# Binding the helical surface of MntR with a nanobody

The surface this nanobody covers on MntR, a bacterial transcriptional regulator, is made of several helices and a short loop. It is rich in glutamates, with basic and hydrophobic side chains among them. All structures and binding outcomes here come from computation, not experiment.

Target sequence: MFESGEMYLETILILKKRNSLVRSIDIATELNFSKPSVSRAVGILKDDGYITVDASGAIELTDTGKEVAKYVYEKHKTLTQFFIEIAKVSPETAEEDACRIEHVISDETFQSLKRILEEKKI

Starting nanobody: EVQLVESGGGLVQAGGSLRLSCAASGFRVGAEAMYWYRQAPGKEREWVAAILLGGLIYYADSVKGRFTISRDNSKNTVYLQMNSLKPEDTAVYYCNVRMRIRGYGFESYWGQGTQVTVSS

This is the structural model for those sequences.
Amino acid sequence: MFESGEMYLETILILKKRNSLVRSIDIATELNFSKPSVSRAVGILKDDGYITVDASGAIELTDTGKEVAKYVYEKHKTLTQFFIEIAKVSPETAEEDACRIEHVISDETFQSLKRILEEKKI
Amino acid sequence: EVQLVESGGGLVQAGGSLRLSCAASGFRVGAEAMYWYRQAPGKEREWVAAILLGGLIYYADSVKGRFTISRDNSKNTVYLQMNSLKPEDTAVYYCNVRMRIRGYGFESYWGQGTQVTVSS
Repeated sequence: MFESGEMYLETILILKKRNSLVRSIDIATELNFSKPSVSRAVGILKDDGYITVDASGAIELTDTGKEVAKYVYEKHKTLTQFFIEIAKVSPETAEEDACRIEHVISDETFQSLKRILEEKKI
Repeated sequence: EVQLVESGGGLVQAGGSLRLSCAASGFRVGAEAMYWYRQAPGKEREWVAAILLGGLIYYADSVKGRFTISRDNSKNTVYLQMNSLKPEDTAVYYCNVRMRIRGYGFESYWGQGTQVTVSS
């Protein structure tokens, strides 16, 4: 899974939690990306079955798209917690590092970190 | 066009309470990590509280148990409820958001600050 695709799906998930209506311009504003780049990414995600775009331009996540977006969001939250609570990293640095790492970390490594975090809380 | 406007500061006696507000425009507070910092005279700006993605909330040790960060998405506003104030809490309080830019980095946006003065 390439980084940019996950970033778009995660962003759509977050925007849908705030608003019932999400369009390409909302994504471009949120990510501070160019309109052509966003249009191309939306087209790819639609063609690959991660999102739908209706006649009005409204974007929805498919079930497959939701699964990917929710997992990326979980990785973001868990990695941020791990960096702050275990590694004692400042919240702003942890947030930024989590944003980058969530897209490249293997499932095995993530699940191991999650397990460590859960054990420390007990 | 990202803007943050703090309000609610003032003079209060030790043991008192204040609620700071940070009204945001140009983005939705529910979609970004939001921070409170403070800067006392002659000191470096220090982190106070954070409300992160996923609703994670953290506080600096010096304020834990006394301060509460929250947000109201309908008003696009973040709050800092400050109870049991001490003279050591005297500072200018700043609201901060860190936003992704172009997929490569983050840009920090700050409010103008609001003065909190706690007298003994």

Numbering is sequential along each chain and follows no antibody scheme. Initially, the binder's CDR1 reaches target R18, E30 and E95, its framework meets target P91 and E92, CDR2 lies along target Y73 to E85, and CDR3 covers target E96, C99 and R100. Each design is made from the best so far, called the parent sequence, and is compared with it.

## CDR1 and CDR3 at the charged helices

The R28N/I101V form of the binder is predicted to grip the target more tightly. In CDR1, R28 lies against target R18, bringing two positive groups together. Neutral N28 keeps that packing and adds a hydrogen bond to R18, a plausible source of the gain, although binder R100 loses its salt bridge to target E10. In CDR3, position 101 only grazes the target before and after. Neither mutation is tested alone, and both enter the parent sequence.

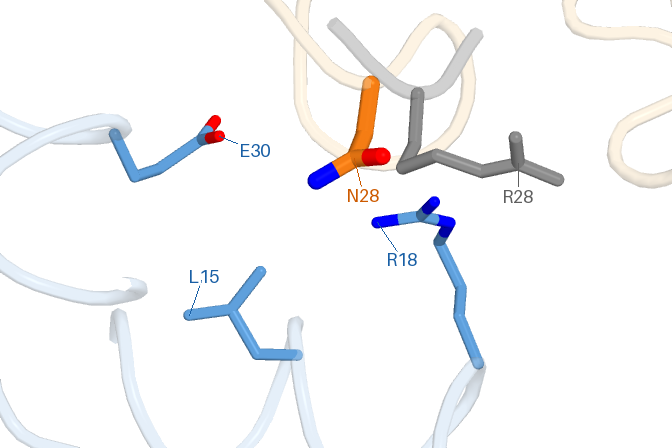
R28N is shown near target L15, R18 and E30, with the old side chain gray, the new one orange and target residues blue. These views use one predicted model apiece and draw its polar contacts as dashes; the text goes by what most predictions agree on, which may be fewer bonds.

With A33G/R98L in place, the binder is predicted to fall far short of the parent sequence. Glycine removes the CDR1 methyl group that rests on target E95. In CDR3, leucine still lies against target E92 and E96 but cannot reproduce arginine's salt bridge to E96. Either loss could be responsible, and the pair is dropped.

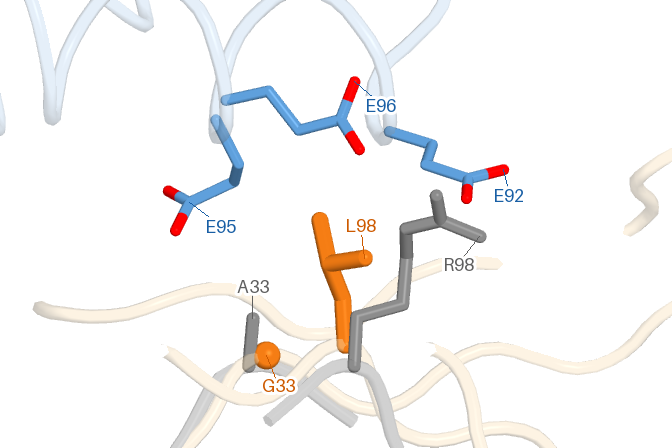
A33G and R98L are shown with target E92, E95 and E96.

The E32D variant shows reduced binding in the prediction. Binder E32 sits close to the like charge of target E30, whereas the shorter aspartate leaves that pairing and merely brushes target R18. Withdrawing the acid is apparently not enough, and the contacts do not explain the decline. E32 stays.

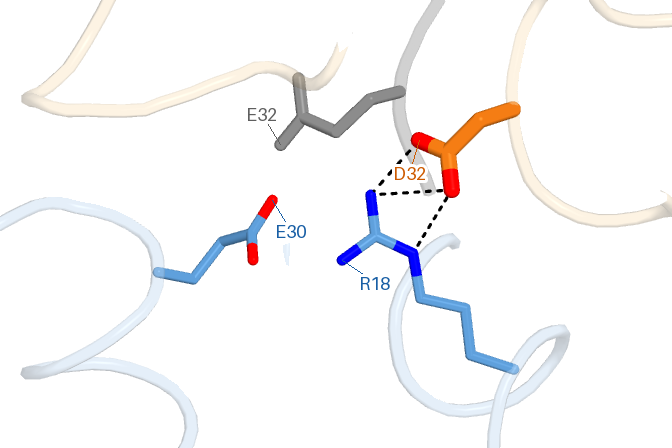
E32D is shown with target R18 and E30.

## CDR2 beside target T80 and I84

The L52I form is expected to hold the target less tightly. Leucine makes only glancing contact with target T80, I84, P91 and E95, while isoleucine settles against T80, I84 and E95. However, the binder shifts, and its A33 and L56 lose their packing on target E95 and T80, respectively. Branching closer to the backbone may improve local packing at the expense of the overall fit. L52 is retained.

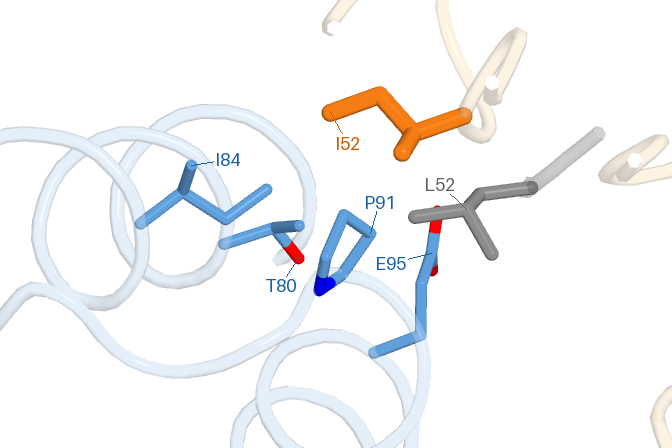
L52I is shown among target T80, I84, P91 and E95.

## The surfaces around target E30 and E95

With G55D/M99R in place, the binder is predicted to outbind the parent sequence. In CDR3, M99 hardly reaches target E30, but R99 hydrogen-bonds to the backbone of target T29 and E30. Arginine's long reach and hydrogen-bond donors suit exposed carbonyls. Binder N28 also gains a bond to target E30. Position 55 in CDR2 has no lasting target contact in either form, so M99R is the likelier contributor, though it is not isolated. Both mutations carry forward.

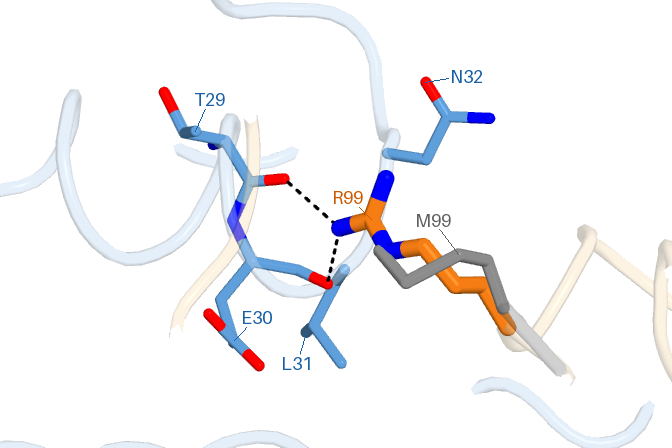
M99R is shown beside target T29, E30, L31 and N32.

The N28T/A33S variant shows weaker computed binding. T28 still rests on target R18 but lacks asparagine's hydrogen bonds to target R18 and E30. S33 trades packing on target E95 for a hydrogen bond. The binder also moves, and its R99 loses its bonds to the target backbone. The new contacts seem not to repay these losses, and neither mutation is kept.

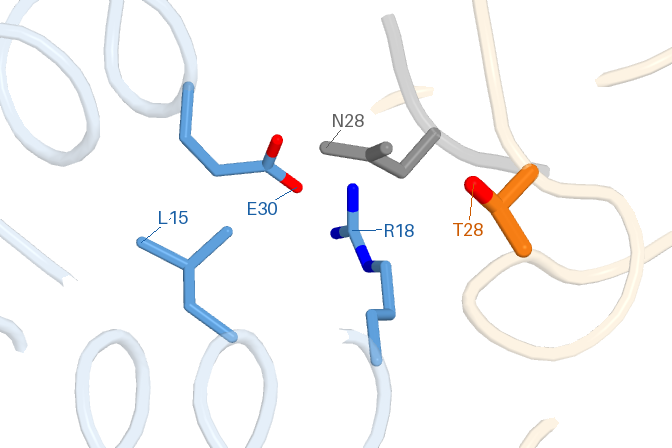
N28T is shown with target L15, R18 and E30.

The N28H/A33Y form is predicted to grip the target far less tightly. H28 gives up the bonds to target R18 and E30 and finds no stable partner. Y33 both packs against and hydrogen-bonds to target E95, yet binder G54 loses its backbone bond to target Y73, and binder R99 its bond to target E30. The large ring may disturb its neighbours, but its effect cannot be separated from the loss of N28. The parent sequence stands.

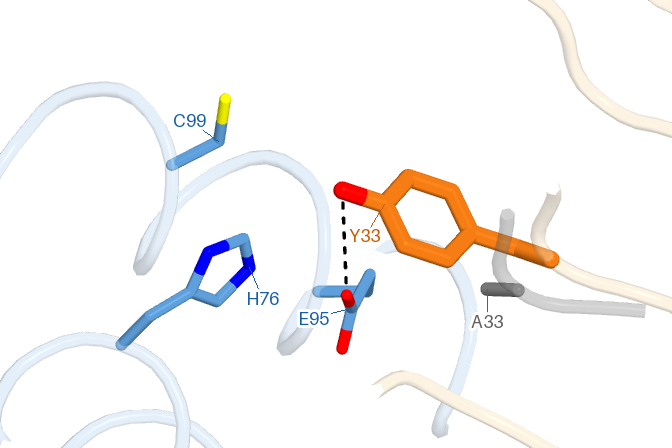
A33Y is shown with target H76, E95 and C99.

With E32Q in place, the modelled binder outperforms the parent sequence. Glutamine has glutamate's length without its charge, and its amide can donate hydrogen bonds. The like-charge pairing gives way to bonds with both the side chain and the backbone of target E30. Binder N28 also engages E30 more fully, although binder R99 loses its bond there. Together with E32D, this suggests that position 32 benefits from a neutral donor long enough to reach. E32Q joins the parent sequence.

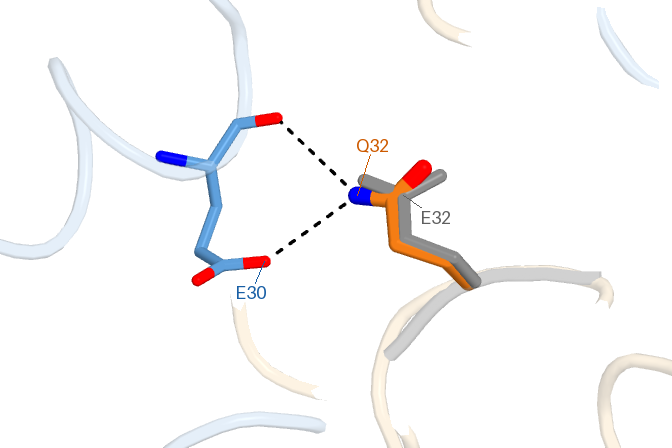
E32Q is shown next to target E30.

## CDR3 near the target loop

The R99Y variant shows essentially unchanged predicted binding. Tyrosine preserves the hydrogen bond to the backbone of target T29 and adds packing against target N32. The position therefore seems to value a long hydrogen-bond donor more than a positive charge. R99 is retained.

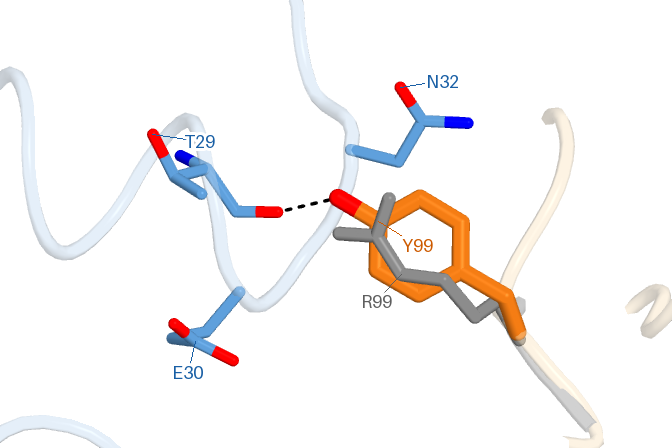
R99Y is shown with target T29, E30 and N32.

The R100I form is expected to grip about as tightly as the parent sequence. Binder R100 lies against target M7 and makes a backbone hydrogen bond to target N32. Isoleucine loses that bond but packs against target M7 and L31, and binder Y104 gains contacts with target M7 and H103. The added packing may balance the lost bond. The mutation is not adopted.

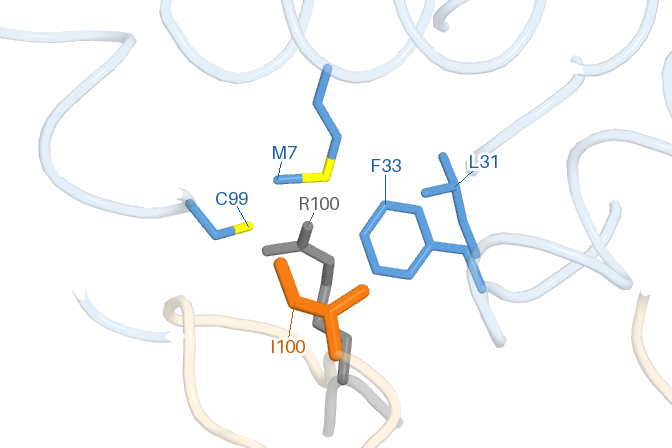
R100I is shown among target M7, L31, F33 and C99.

## Along CDR1 and CDR3

With N28D/F106P in place, the binder is predicted to underperform the parent sequence. D28 forms a salt bridge with target R18 but retains only the backbone hydrogen bond to target E30, a fellow acid. In CDR3, F106 spreads across target E96, C99 and R100, whereas proline reaches only E96 and restricts the backbone. Either mutation could account for the decline, and both are discarded.

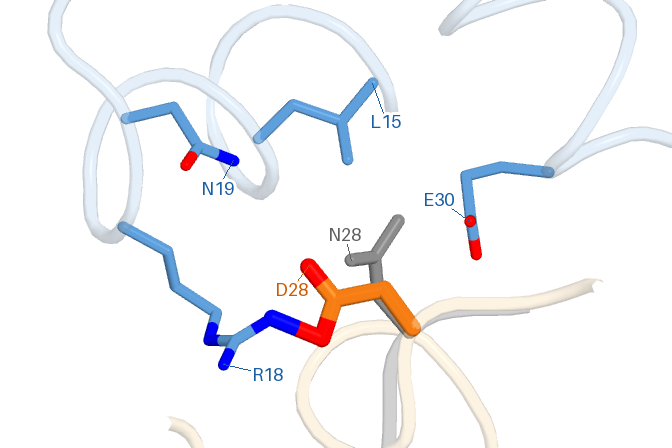
N28D is shown with target L15, R18, N19 and E30.

The Y104F variant shows about the same computed binding. This CDR3 residue makes a backbone hydrogen bond to target R100, which survives removal of the ring's hydroxyl. The hydroxyl thus appears dispensable, but with no clear gain, Y104 stays.

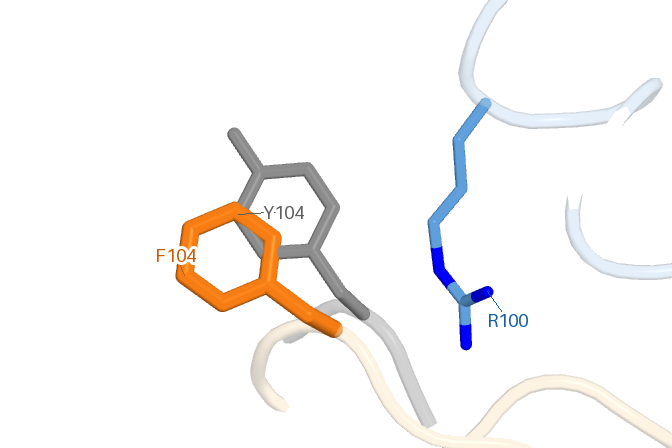
Y104F is shown beside target R100.

The F27R form is predicted to hold the target less tightly. In CDR1, F27 only skims target E30, while arginine packs against target I25 and T29 and forms a salt bridge with target D26. Meanwhile, binder N28 loses its hydrogen bonds to target E30, and binder Q32 loses its bond to that residue's backbone. The new contacts probably displace a more valuable network, and F27 is kept.

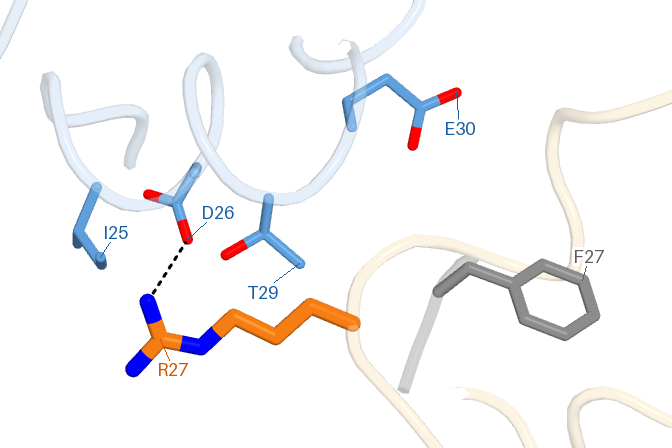
F27R is shown with target I25, D26, T29 and E30.

With R102P in place, the modelled binder roughly matches the parent sequence. In CDR3, R102 lightly touches target F33, S34 and S37, and proline just brushes F33. So peripheral a side chain presumably has little to lose. The parent sequence is unchanged.

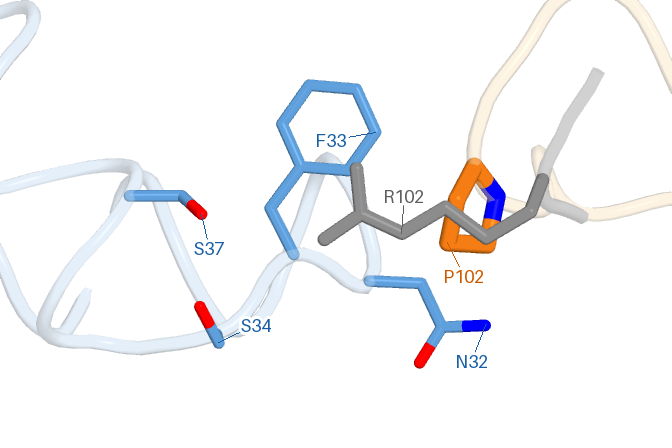
R102P is shown near target N32, F33, S34 and S37.

The G26D/F27P variant shows reduced predicted binding. In CDR1, position 26 loses its faint contact with target T29, and position 27 grazes target R18 instead of E30. Next door, binder N28 gains a hydrogen bond to target N19 but lets go of E30. Removing a flexible glycine and adding a rigid proline may reshape the loop. Neither mutation is kept.

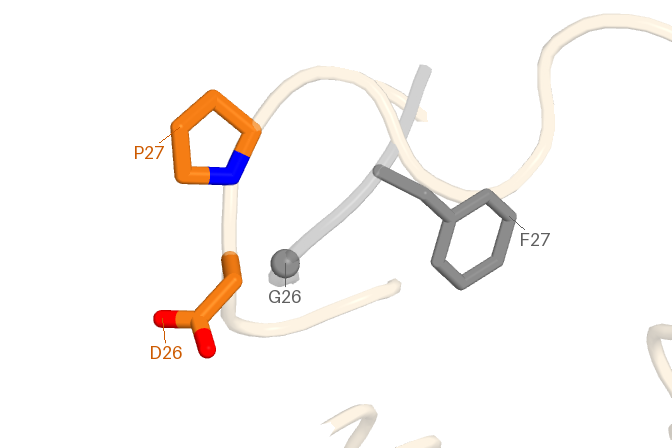
G26D and F27P are shown with the old binder laid onto the new pose and no target residue close enough to draw.

The R98H form is expected to grip the target about as tightly as the parent sequence. In CDR3, histidine replaces the salt bridge to target E96 with hydrogen bonds to target E92 and E96, while still packing against E92. Polar bonding to these acids may be sufficient, and the leucine in A33G/R98L cannot supply it. R98 stays.

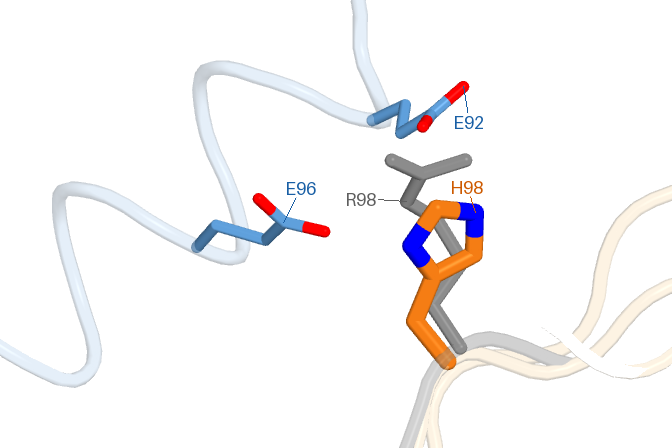
R98H is shown with target E92 and E96.

## The interface as a whole

The best design is R28N/E32Q/G55D/M99R/I101V. It is predicted to bind far better than the starting nanobody, and its interface is modelled with confidence.

Final sequence: EVQLVESGGGLVQAGGSLRLSCAASGFNVGAQAMYWYRQAPGKEREWVAAILLGDLIYYADSVKGRFTISRDNSKNTVYLQMNSLKPEDTAVYYCNVRRRVRGYGFESYWGQGTQVTVSS

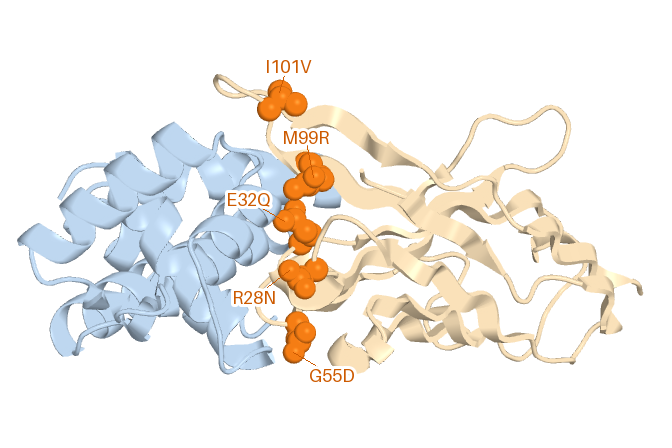
The whole final complex is shown with the target pale blue, the binder pale orange and side chains that differ from the start as orange spheres.

The predictions favor neutral amides at binder positions 28 and 32, where both hydrogen-bond to target E30 and N28 also engages target R18. Position 99 suits a long donor, arginine or tyrosine, directed at the backbone of target T29. Position 98 suits arginine or histidine facing target E92 and E96. Binder positions 100, 102 and 104 tolerate the substitutions tried.

The rest of the modelled interface relies largely on hydrophobic and aromatic side chains. Binder Y35, Y37 and W47 meet target P91 and E92, while binder L53, L56 and Y58 line the target from H76 to E85, though none of these is tested by mutation. The favored designs also keep a small alanine at 33, leucine at 52 and a broad aromatic ring at 106, with the evidence for 33 and 106 coming only from paired mutations.

The predictions argue against an acid at binder position 32 and, less certainly, a nonpolar side chain at 98. They also disfavor changes at 26 to 28 that loosen CDR1's hold on target E30, even when a new salt bridge comes in exchange.